# Mutational analysis of an antibody Fv against the Thermococcus HicA toxin

Target, the HicA toxin of a Thermococcus toxin-antitoxin system (residues unprefixed): MPMKRDHLVSTLTSKGFQKVTNRDHDWFFFVDPHTGEVYTQIRTKLSRGKKYKTLSDDLLQKIRRQLKFENKKQFTDYIKCTYTHVDHYNSLKQRGLI

Starting Fv (heavy chain H: and light chain L:, each numbered sequentially): VH: QVQLVQSGAEVKKPGSSVKVSCKASGGTFGNHVVSWVRQAPGQGLEWMGWINIKRQIKNYAQKFQGRVIITADESSNTAYMELNSLKSEDTAVYYCAKDMDGDVGPDELSSDIILEIWGQGTMVTVSS VL: DIVLTQTPLSLPVSLGDQASISCRSSQSLDDEDGDLNLHWYLQKPGQSPKLLIYKISNRASGVPDRFSGSGSGTDFTLKISRVEAEDLGVYFCSQSTVFLAVTFGAGTKLELK

Computed backbone of the complex, before any changes:
Amino acid sequence: MPMKRDHLVSTLTSKGFQKVTNRDHDWFFFVDPHTGEVYTQIRTKLSRGKKYKTLSDDLLQKIRRQLKFENKKQFTDYIKCTYTHVDHYNSLKQRGLI
Amino acid sequence: QVQLVQSGAEVKKPGSSVKVSCKASGGTFGNHVVSWVRQAPGQGLEWMGWINIKRQIKNYAQKFQGRVIITADESSNTAYMELNSLKSEDTAVYYCAKDMDGDVGPDELSSDIILEIWGQGTMVTVSS
Amino acid sequence: DIVLTQTPLSLPVSLGDQASISCRSSQSLDDEDGDLNLHWYLQKPGQSPKLLIYKISNRASGVPDRFSGSGSGTDFTLKISRVEAEDLGVYFCSQSTVFLAVTFGAGTKLELK
């Protein structure tokens, strides 16, 4: 099901990703919840502009993979706030991705 | 205008650590990135990492990952760089630099890192 | 990481000469992200570096108009229309376009013949 861009952005910035803005894109980088260190290898970008207000299922799946969520359920749980910033840190650390 | 004042020169033995301070005077760091850059004698500039003091978000250059710790104290308007396990090749002048004011929202950072204001430098000499 | 290659590494000049310094990046800096975060610094002997040009062509406060920057893609140039004694020193290009990291070129020493 498509999702609102602003909802995803709000979730990312409140739950462990730092927004970094340039002219054409908003970049989102994972932040260590304990140290504040940025892990640039865990990242995604979103295009800016009015026609990008809704994110397709295909784009959401690409974002999920780029942010290294293991499956769609884990990503959905993250959006629903039942899977936390610290939970994702622990998952990434355990998997050797950070 | 903001001025960056760094701590004095240090002589260190191999295997020890150094912590250099960088204090903003005549203003604050605000919501800006402070970078640490070093320059070995006769060499070019080498970026080590940055910190946003207000947000406590930081990034380290890969070469220094695991040896460098960049911190800041917002209340004293001071940034710090600590380099551990010193070697002779760490002999250099260490600079702090504040990036240029950007036009970004309160919860975002600019992708631009433009080192507008530089400290005077701190010479760190590592010798036996 | 993006590598910046400066040429020449040493540029001997006479006062009044026009000087041109090149910076080439290993990746395009004006791709689909659209930010051109290429900057120039001047370091005089015994001094800290000073910002000269930011975002390719914008002069920092107090920088004379004899300095100009240009370029796109992978190729960037700093020009000095008439070199003065105060312009002598080492020029560094720098970029911060991707991955929140800063890269410097190796420097170009502008010196008297």
């Amino acid at each position: 099901m498509p999702m609102k861009r602003d909802h995803l952005v709000s979730t990312l910035t409140s739950k462990g990703f730092q927004k970094v803005t340039n002219r054409d894109h908003d970049w989102f980088f994972f932040v260590d919840p304990h140290t504040g260190e940025v892990y640039t290898q865990i990242r995604t970008k979103l295009s800016r502009g009015k026609k990008y207000k809704t994110l397709s299922d295909d784009l959401l799946q690409k974002i999920r993979r780029q942010l290294k969520f293991e499956n769609k359920k884990q990503f959905t749980d993250y959006i629903k706030c039942t899977y936390t910033h610290v939970d994702h840190y622990n998952s990434l650390k355990q998997r050797g991705l950070i | 205008q903001v001025q960056l004042v760094q701590s004095g020169a240090e002589v260190k033995k191999p295997g020890s650590s150094v912590k250099v301070s960088c204090k903003a005077s005549g203003g604050t760091f605000g919501n800006h990135v402070v970078s640490w850059v070093r320059q070995a004698p006769g060499q070019g500039l080498e970026w080590m990492g940055w910190i946003n003091i207000k947000r406590q978000i930081k990034n380290y250059a890969q070469k220094f990952q695991g040896r460098v710790i960049i911190t800041a104290d917002e209340s004293s308007n001071t940034a710090y760089m600590e380099l551990n396990s010193l070697k002779s090749e760490d002999t250099a002048v260490y600079y702090c630099a504040k990036d240029m004011d950007g036009d970004v929202g309160p919860d975002e950072l600019s992708s631009d890192i433009i080192l507008e204001i530089w400290g005077q430098g701190t010479m760190v000499t590592v010798s036996s | 990481d993006i590598v910046l290659t400066q040429t020449p590494l040493s540029l001997p000049v006479s006062l009044g000469d026009q000087a041109s310094i090149s910076c080439r990046s290993s990746q395009s800096l004006d791709d689909e992200d659209g930010d051109l975060n290429l900057h120039w610094y001047l370091q005089k002997p015994g001094q800290s570096p000073k910002l000269l040009i930011y975002k390719i062509s914008n002069r920092a406060s107090g920088v004379p108009d004899r300095f100009s920057g240009s370029g796109s893609g992978t190729d960037f140039t700093l020009k000095i229309s008439r070199v003065e004694a105060e312009d002598l020193g080492v020029y560094f290009c720098s970029q911060s376009t991707v991955f929140l990291a800063v890269t410097f070129g190796a420097g170009t020493k502008l010196e008297l013949k």

All structures, and all effects of mutations on binding, were computed rather than measured.

## The CDR loops along the target strands

In round 1, H:E108Y, L:D33H, L:D35K and L:F99Y left predicted binding essentially unchanged from the starting design, which remained the reference. H:Y108 still lay against target K19, but gave up the glutamate's hydrogen bond to T21 and its proximity to the like-charged D26. L:H33 stayed peripheral, L:K35 brought a positive charge near R23, and L:Y99 added contact with F29. Gains and losses may have cancelled.

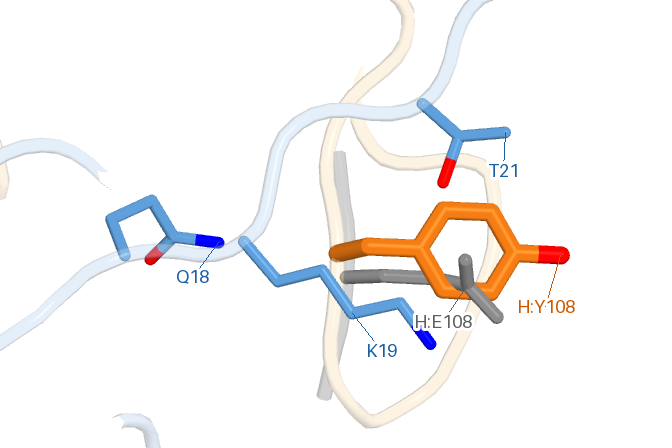
H:E108Y beside target Q18, K19 and T21, with the old side chain in gray, the new in orange and target residues in blue. Only one of the repeated predictions is pictured each time, with dashes for its possible hydrogen bonds; the text follows the consensus of the predictions, so the two can differ.

Round 2 paired H:K58A with L:L100Y and was predicted to be strongly affinity-reducing. H:K58 had rested against E37 and formed backbone hydrogen bonds with G36 and V38, while L:L100 had met the hydrophobic V20, F29 and V38. The variant could not be placed reliably on the target, so lost lysine packing and an oversized tyrosine were only possible causes.

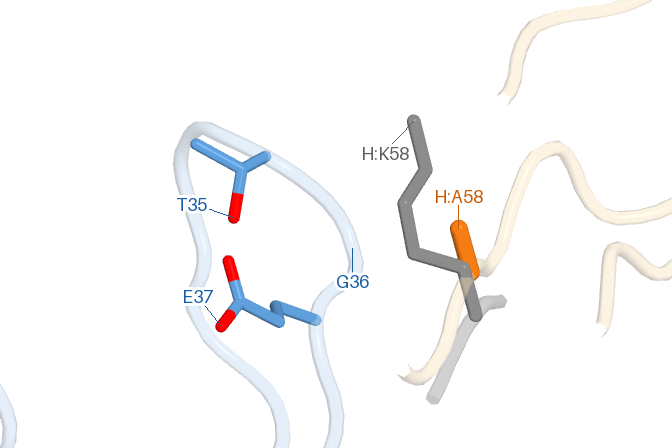
H:K58A laid onto the earlier design's pose, with target T35, G36 and E37.

In round 3, H:S111G and L:D35G favored binding in the prediction and were carried forward as the new reference. H:G111 kept the backbone hydrogen bond to T21, which needs no side chain, and L:G35 relinquished contact with N22. Elsewhere, L:F99 reached T40 and H:E108 no longer lay close to D26. Relief of that repulsion may have helped, although neither mutation was tested alone.

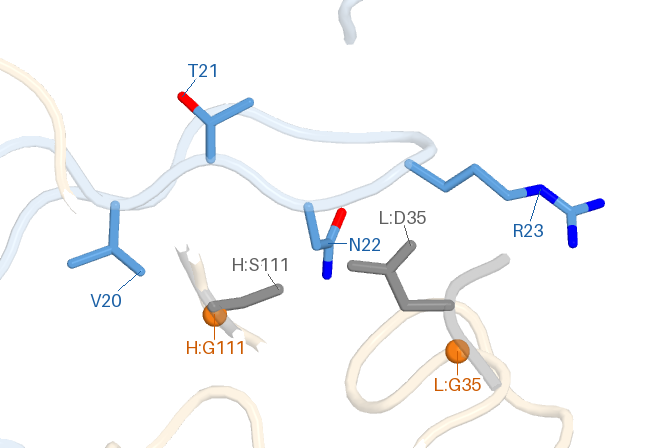
H:S111G and L:D35G with target V20, T21, N22 and R23.

The round 4 variant, carrying H:I57Y, H:L109N, L:D33Y and L:V98I, bound less favorably than the reference in the modelled complex. H:Y57 preserved contact with Q18 and V31, and L:I98 shifted from W27 to V20, N22 and F29. H:N109 retained backbone pairing with K19 and T21 but replaced packing against Q18 with a hydrogen bond. L:Y33 traded a salt bridge to K45 for contact with W27. The new contacts apparently did not repay those surrendered.

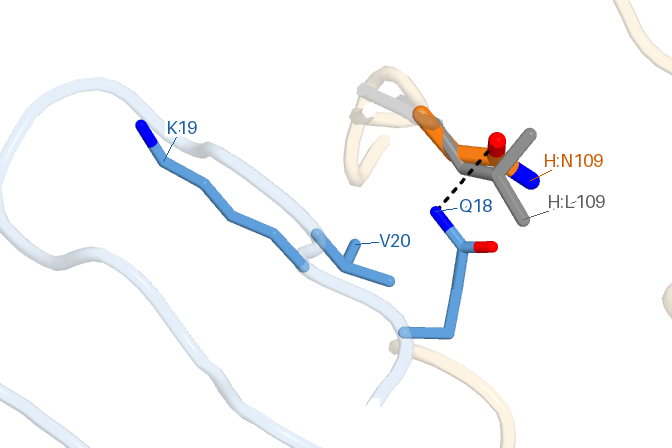
H:L109N with target Q18, K19 and V20.

In round 5, H:R55D with L:F99T sharply reduced predicted binding. H:R55 had lain against Q18 and hydrogen-bonded to it, and L:F99 had spanned W27, F29, T40 and R43. No dependable complex emerged for the variant. A short, acidic aspartate can reproduce neither the reach nor the hydrogen-bond donors of arginine, and threonine covers less surface than phenylalanine, but their effects could not be separated.

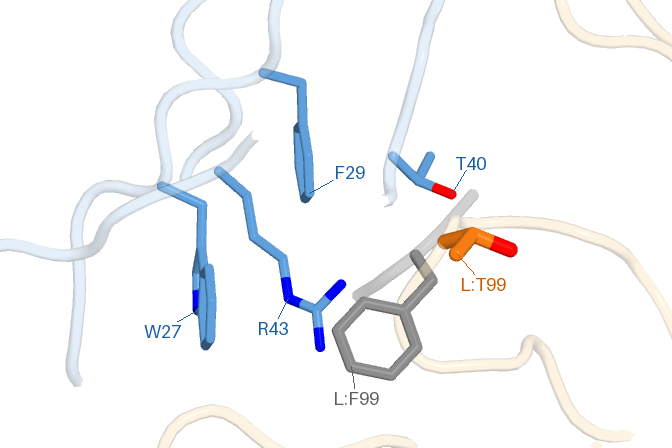
L:F99T laid onto the earlier design's pose, with target W27, F29, T40 and R43.

Round 6 combined H:K58R, H:S110T, L:L36E and L:L100H and was classed computationally as affinity-reducing. H:R58 kept the lysine's interactions and added a hydrogen bond to the T35 backbone, while H:T110 and L:E36 contributed little or no contact. The more polar L:H100 lost the leucine's hold on V20 and F29, and L:V98 and L:F99 lost W27 and T40, respectively. This loosening of CDR-L3 plausibly outweighed the added bond.

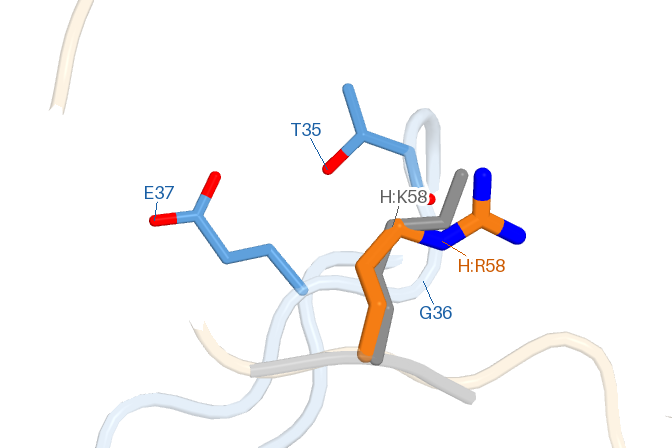
H:K58R with target T35, G36 and E37.

In round 7, H:E108I, L:D33F and L:V98L strongly disfavored predicted binding. H:I108 still touched K19 and T21, but without the salt bridge and hydrogen bond that the glutamate made to them in the reference. L:F33 exchanged the K45 salt bridge for contact with W27, which L:L98 no longer reached. Removing both acids from the target's lysines may have been costly, although replacing them had been tolerated in round 1, before these bridges appeared.

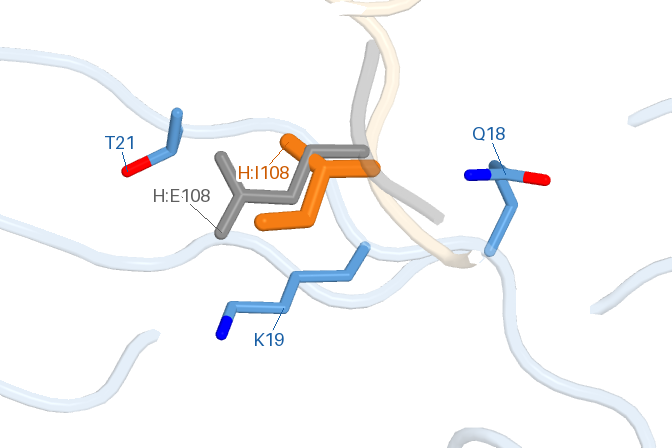
H:E108I with target Q18, K19 and T21.

With H:S110R and L:V98A, the round 8 variant was modelled to bind about as favorably as the reference, which was retained. H:R110, like the serine, only grazed V20 and T21, and the smaller L:A98 still reached W27. Neither position appeared to need a closely fitted side chain.

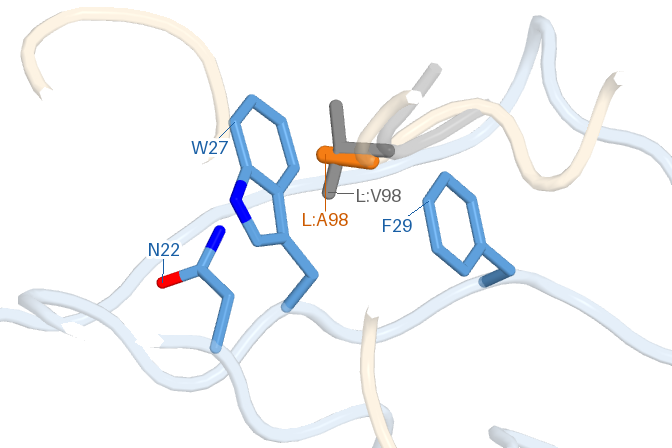
L:V98A with target N22, W27 and F29.

## The Q18 region and the light-chain edge

In round 9, H:I57T, H:D99G and L:V98L improved predicted binding and became part of the reference. Threonine, branched like isoleucine but bearing a hydroxyl, kept the packing against Q18 and V31 and added a hydrogen bond to Q18. H:R55 moved from Q18 to hydrogen-bond with the backbone of T13 and F17. Position H:99 stayed out of contact, L:L98 met W27 as the valine had, and L:F99 lost F29. The rearrangement around Q18 offered the likeliest explanation, though it was not isolated.

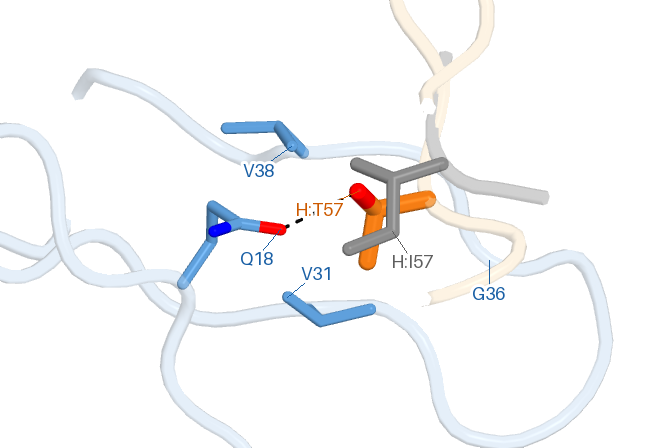
H:I57T with target Q18, V31, G36 and V38.

Round 10 introduced L:D31G and L:G34N, a pair predicted to be affinity-neutral and not retained. Neither new residue engaged the target consistently, and the old glycine had only brushed R23. L:E32 gained contact with target H25, while H:E108 lost its hydrogen bond to T21, with no evident net effect.

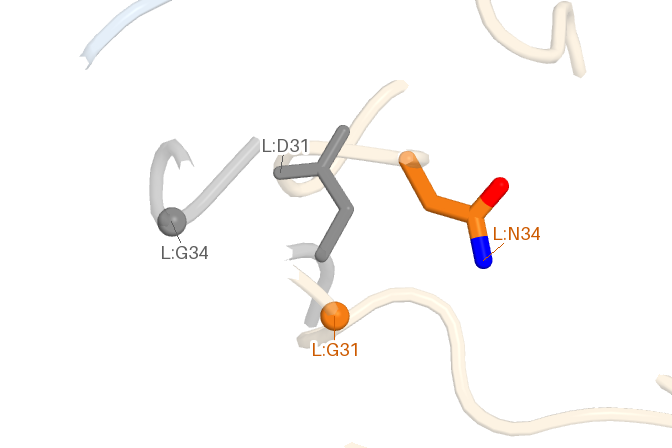
L:G34N and L:D31G, with the old binder laid onto the new pose and no target residue near enough to be drawn.

In round 11, H:L109I, L:D31G, L:L36N and L:F99G favored computed binding, and this variant became the reference. H:I109 kept the backbone pairing with K19 and T21 and extended its hydrophobic contact from Q18 to V20. L:G31 now formed a backbone hydrogen bond to R23, and L:E32 reached target H25. L:N36 and L:G99 made no lasting contact, but the phenylalanine had by then only skimmed T40. Because L:D31G had brought no gain in round 10, any benefit from it probably depended on the accompanying mutations.

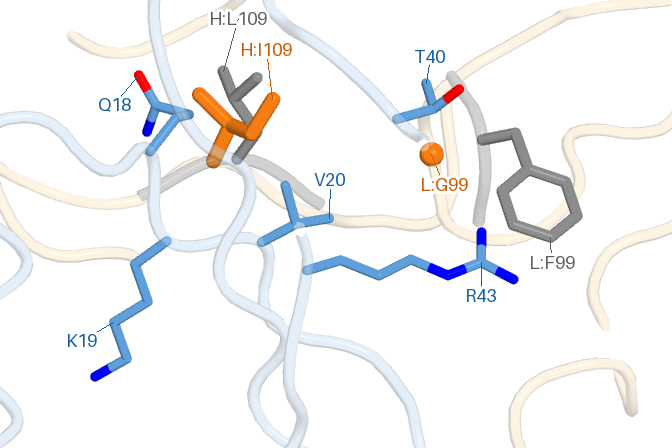
H:L109I and L:F99G with target Q18, K19, V20, T40 and R43.

## CDR-H2 and its neighboring loops

The round 12 variant, H:T57S with L:L100Y, bound far less favorably than the reference in the model. Serine kept the hydrogen bond to Q18 but, lacking threonine's methyl group, lost V31. L:Y100 failed to maintain the leucine's contacts with F29 and T40. H:D107 also lost T13, and L:D33 lost contact with N22 and a hydrogen bond to target H25. Together with rounds 2 and 6, this suggested that an aromatic ring fitted poorly at L:100.

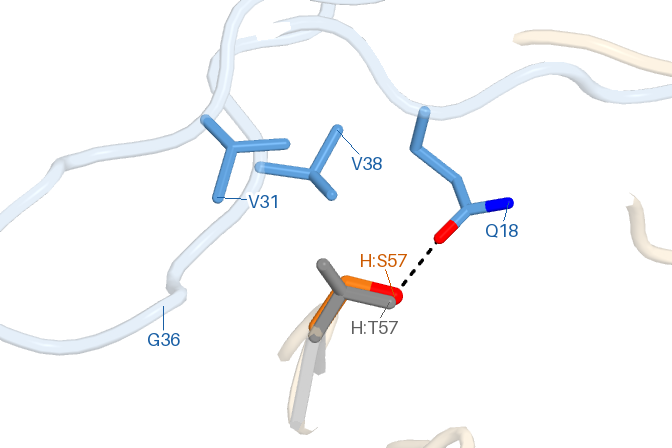
H:T57S with target Q18, V31, G36 and V38.

In round 13, H:N59S, H:D107L, H:S110G and H:G111P greatly reduced predicted binding. The shorter H:S59 lost V38, whereas H:L107 preserved the aspartate's contacts with T13 and Q18, and H:G110 remained marginal. H:P111 touched N22 but lost the backbone hydrogen bond to T21. Proline lacks an amide hydrogen and restricts the backbone, so it may have disrupted the pairing of CDR-H3 with the target strand.

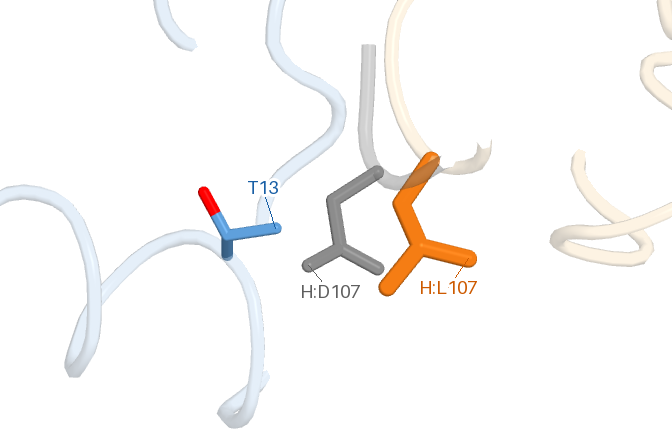
H:D107L with target T13.

Round 14 combined H:R55L, H:T57S, H:E108D and H:G111Q and was predicted to be strongly affinity-reducing. Leucine could not replace the arginine's hydrogen bonds to the T13 and F17 backbone. H:S57 kept its hydrogen bond to Q18 and, this time, its contact with V31, but no longer nestled against Q18. H:D108 preserved the K19 salt bridge, and H:Q111 kept the T21 bond while adding one to N22. H:D107 and L:D33 lost the same contacts as in round 12. These losses and the CDR-H2 changes seemed the more probable causes.

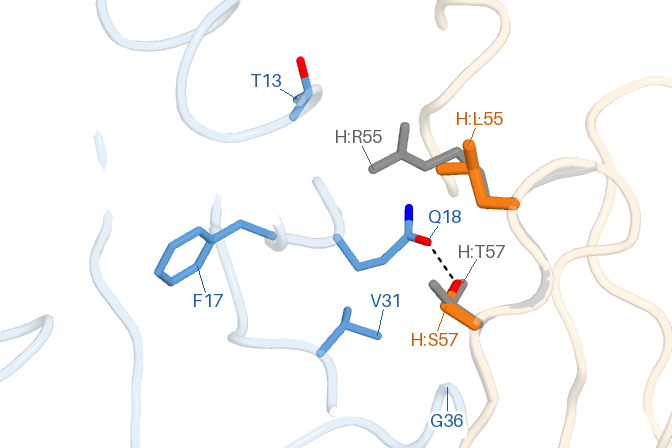
H:T57S and H:R55L with target T13, F17, Q18, V31 and G36.

In round 15, H:T57Y, L:G31Y and L:D33N disfavored predicted binding. H:Y57 covered Q18 and V31 without the threonine's hydrogen bond, and H:R55 lost its bond to F17. L:Y31 leaned on R23 instead of hydrogen-bonding to it. L:D33, despite the nearby charge of D24, had hydrogen-bonded to the backbone from R23 to H25 and to the side chains of H25 and W27. L:N33 kept none of these bonds, and L:E32 lost its K45 salt bridge, suggesting that CDR-L1 had disengaged.

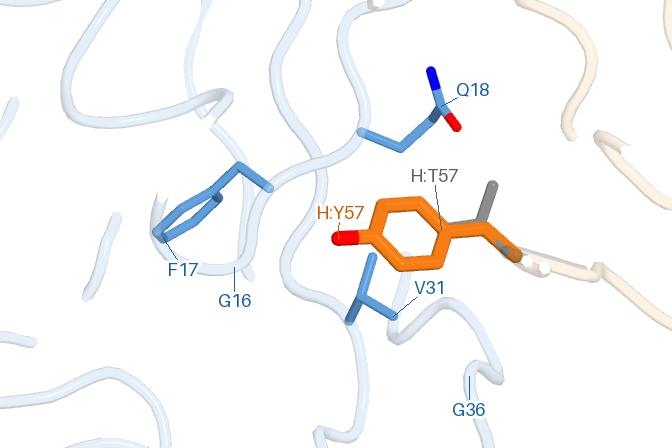
H:T57Y with target G16, F17, Q18, V31 and G36.

## Requirements of the interface

The best design was that of round 11, with a confidently modelled interface and far better predicted binding than the start. It carried H:I57T, H:D99G, H:L109I, H:S111G, L:D31G, L:D35G, L:L36N, L:V98L and L:F99G.

Final sequence: VH: QVQLVQSGAEVKKPGSSVKVSCKASGGTFGNHVVSWVRQAPGQGLEWMGWINIKRQTKNYAQKFQGRVIITADESSNTAYMELNSLKSEDTAVYYCAKGMDGDVGPDEISGDIILEIWGQGTMVTVSS VL: DIVLTQTPLSLPVSLGDQASISCRSSQSLDGEDGGNNLHWYLQKPGQSPKLLIYKISNRASGVPDRFSGSGSGTDFTLKISRVEAEDLGVYFCSQSTLGLAVTFGAGTKLELK

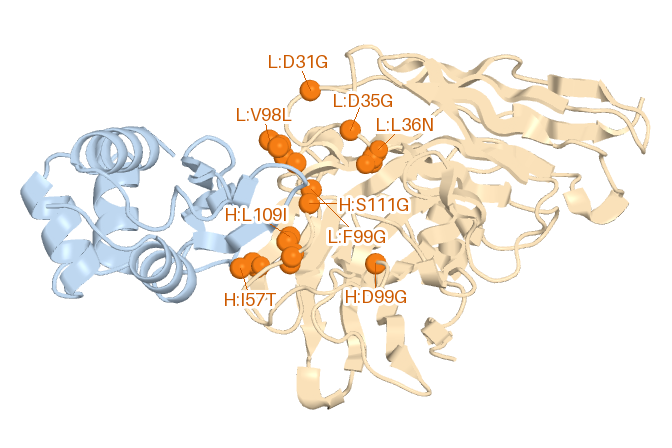
The final complex, with the target in pale blue, the binder in pale orange and side chains differing from the start as orange spheres.

Because mutations were always combined, the preferences at single positions remained inferences. Along the target strand from Q18 to T21, the predictions favored backbone pairing through H:I109 and H:G111, a branched hydrophobic side chain at H:109 and an acid at H:108 facing K19. In CDR-H2, they favored arginine at H:55 to reach the T13 and F17 backbone, and threonine at H:57 for both hydrogen bonding and packing. H:K58 and H:N59, supported by framework H:Y60 and H:Q65, held the segment from G36 to V38.

On the light chain, the predictions favored glycine at L:31, acids at L:32 and L:33 facing K45 and the N22 to H25 segment, and leucine at L:100 against F29 and T40. L:98 and H:110 appeared more permissive, and the ring at L:99 was dispensable once it had lost most of its contacts. Loss of H:R55, serine or tyrosine at H:57, proline at H:111, and tyrosine or histidine at L:100 occurred only in variants predicted to bind less well, making these the changes to avoid.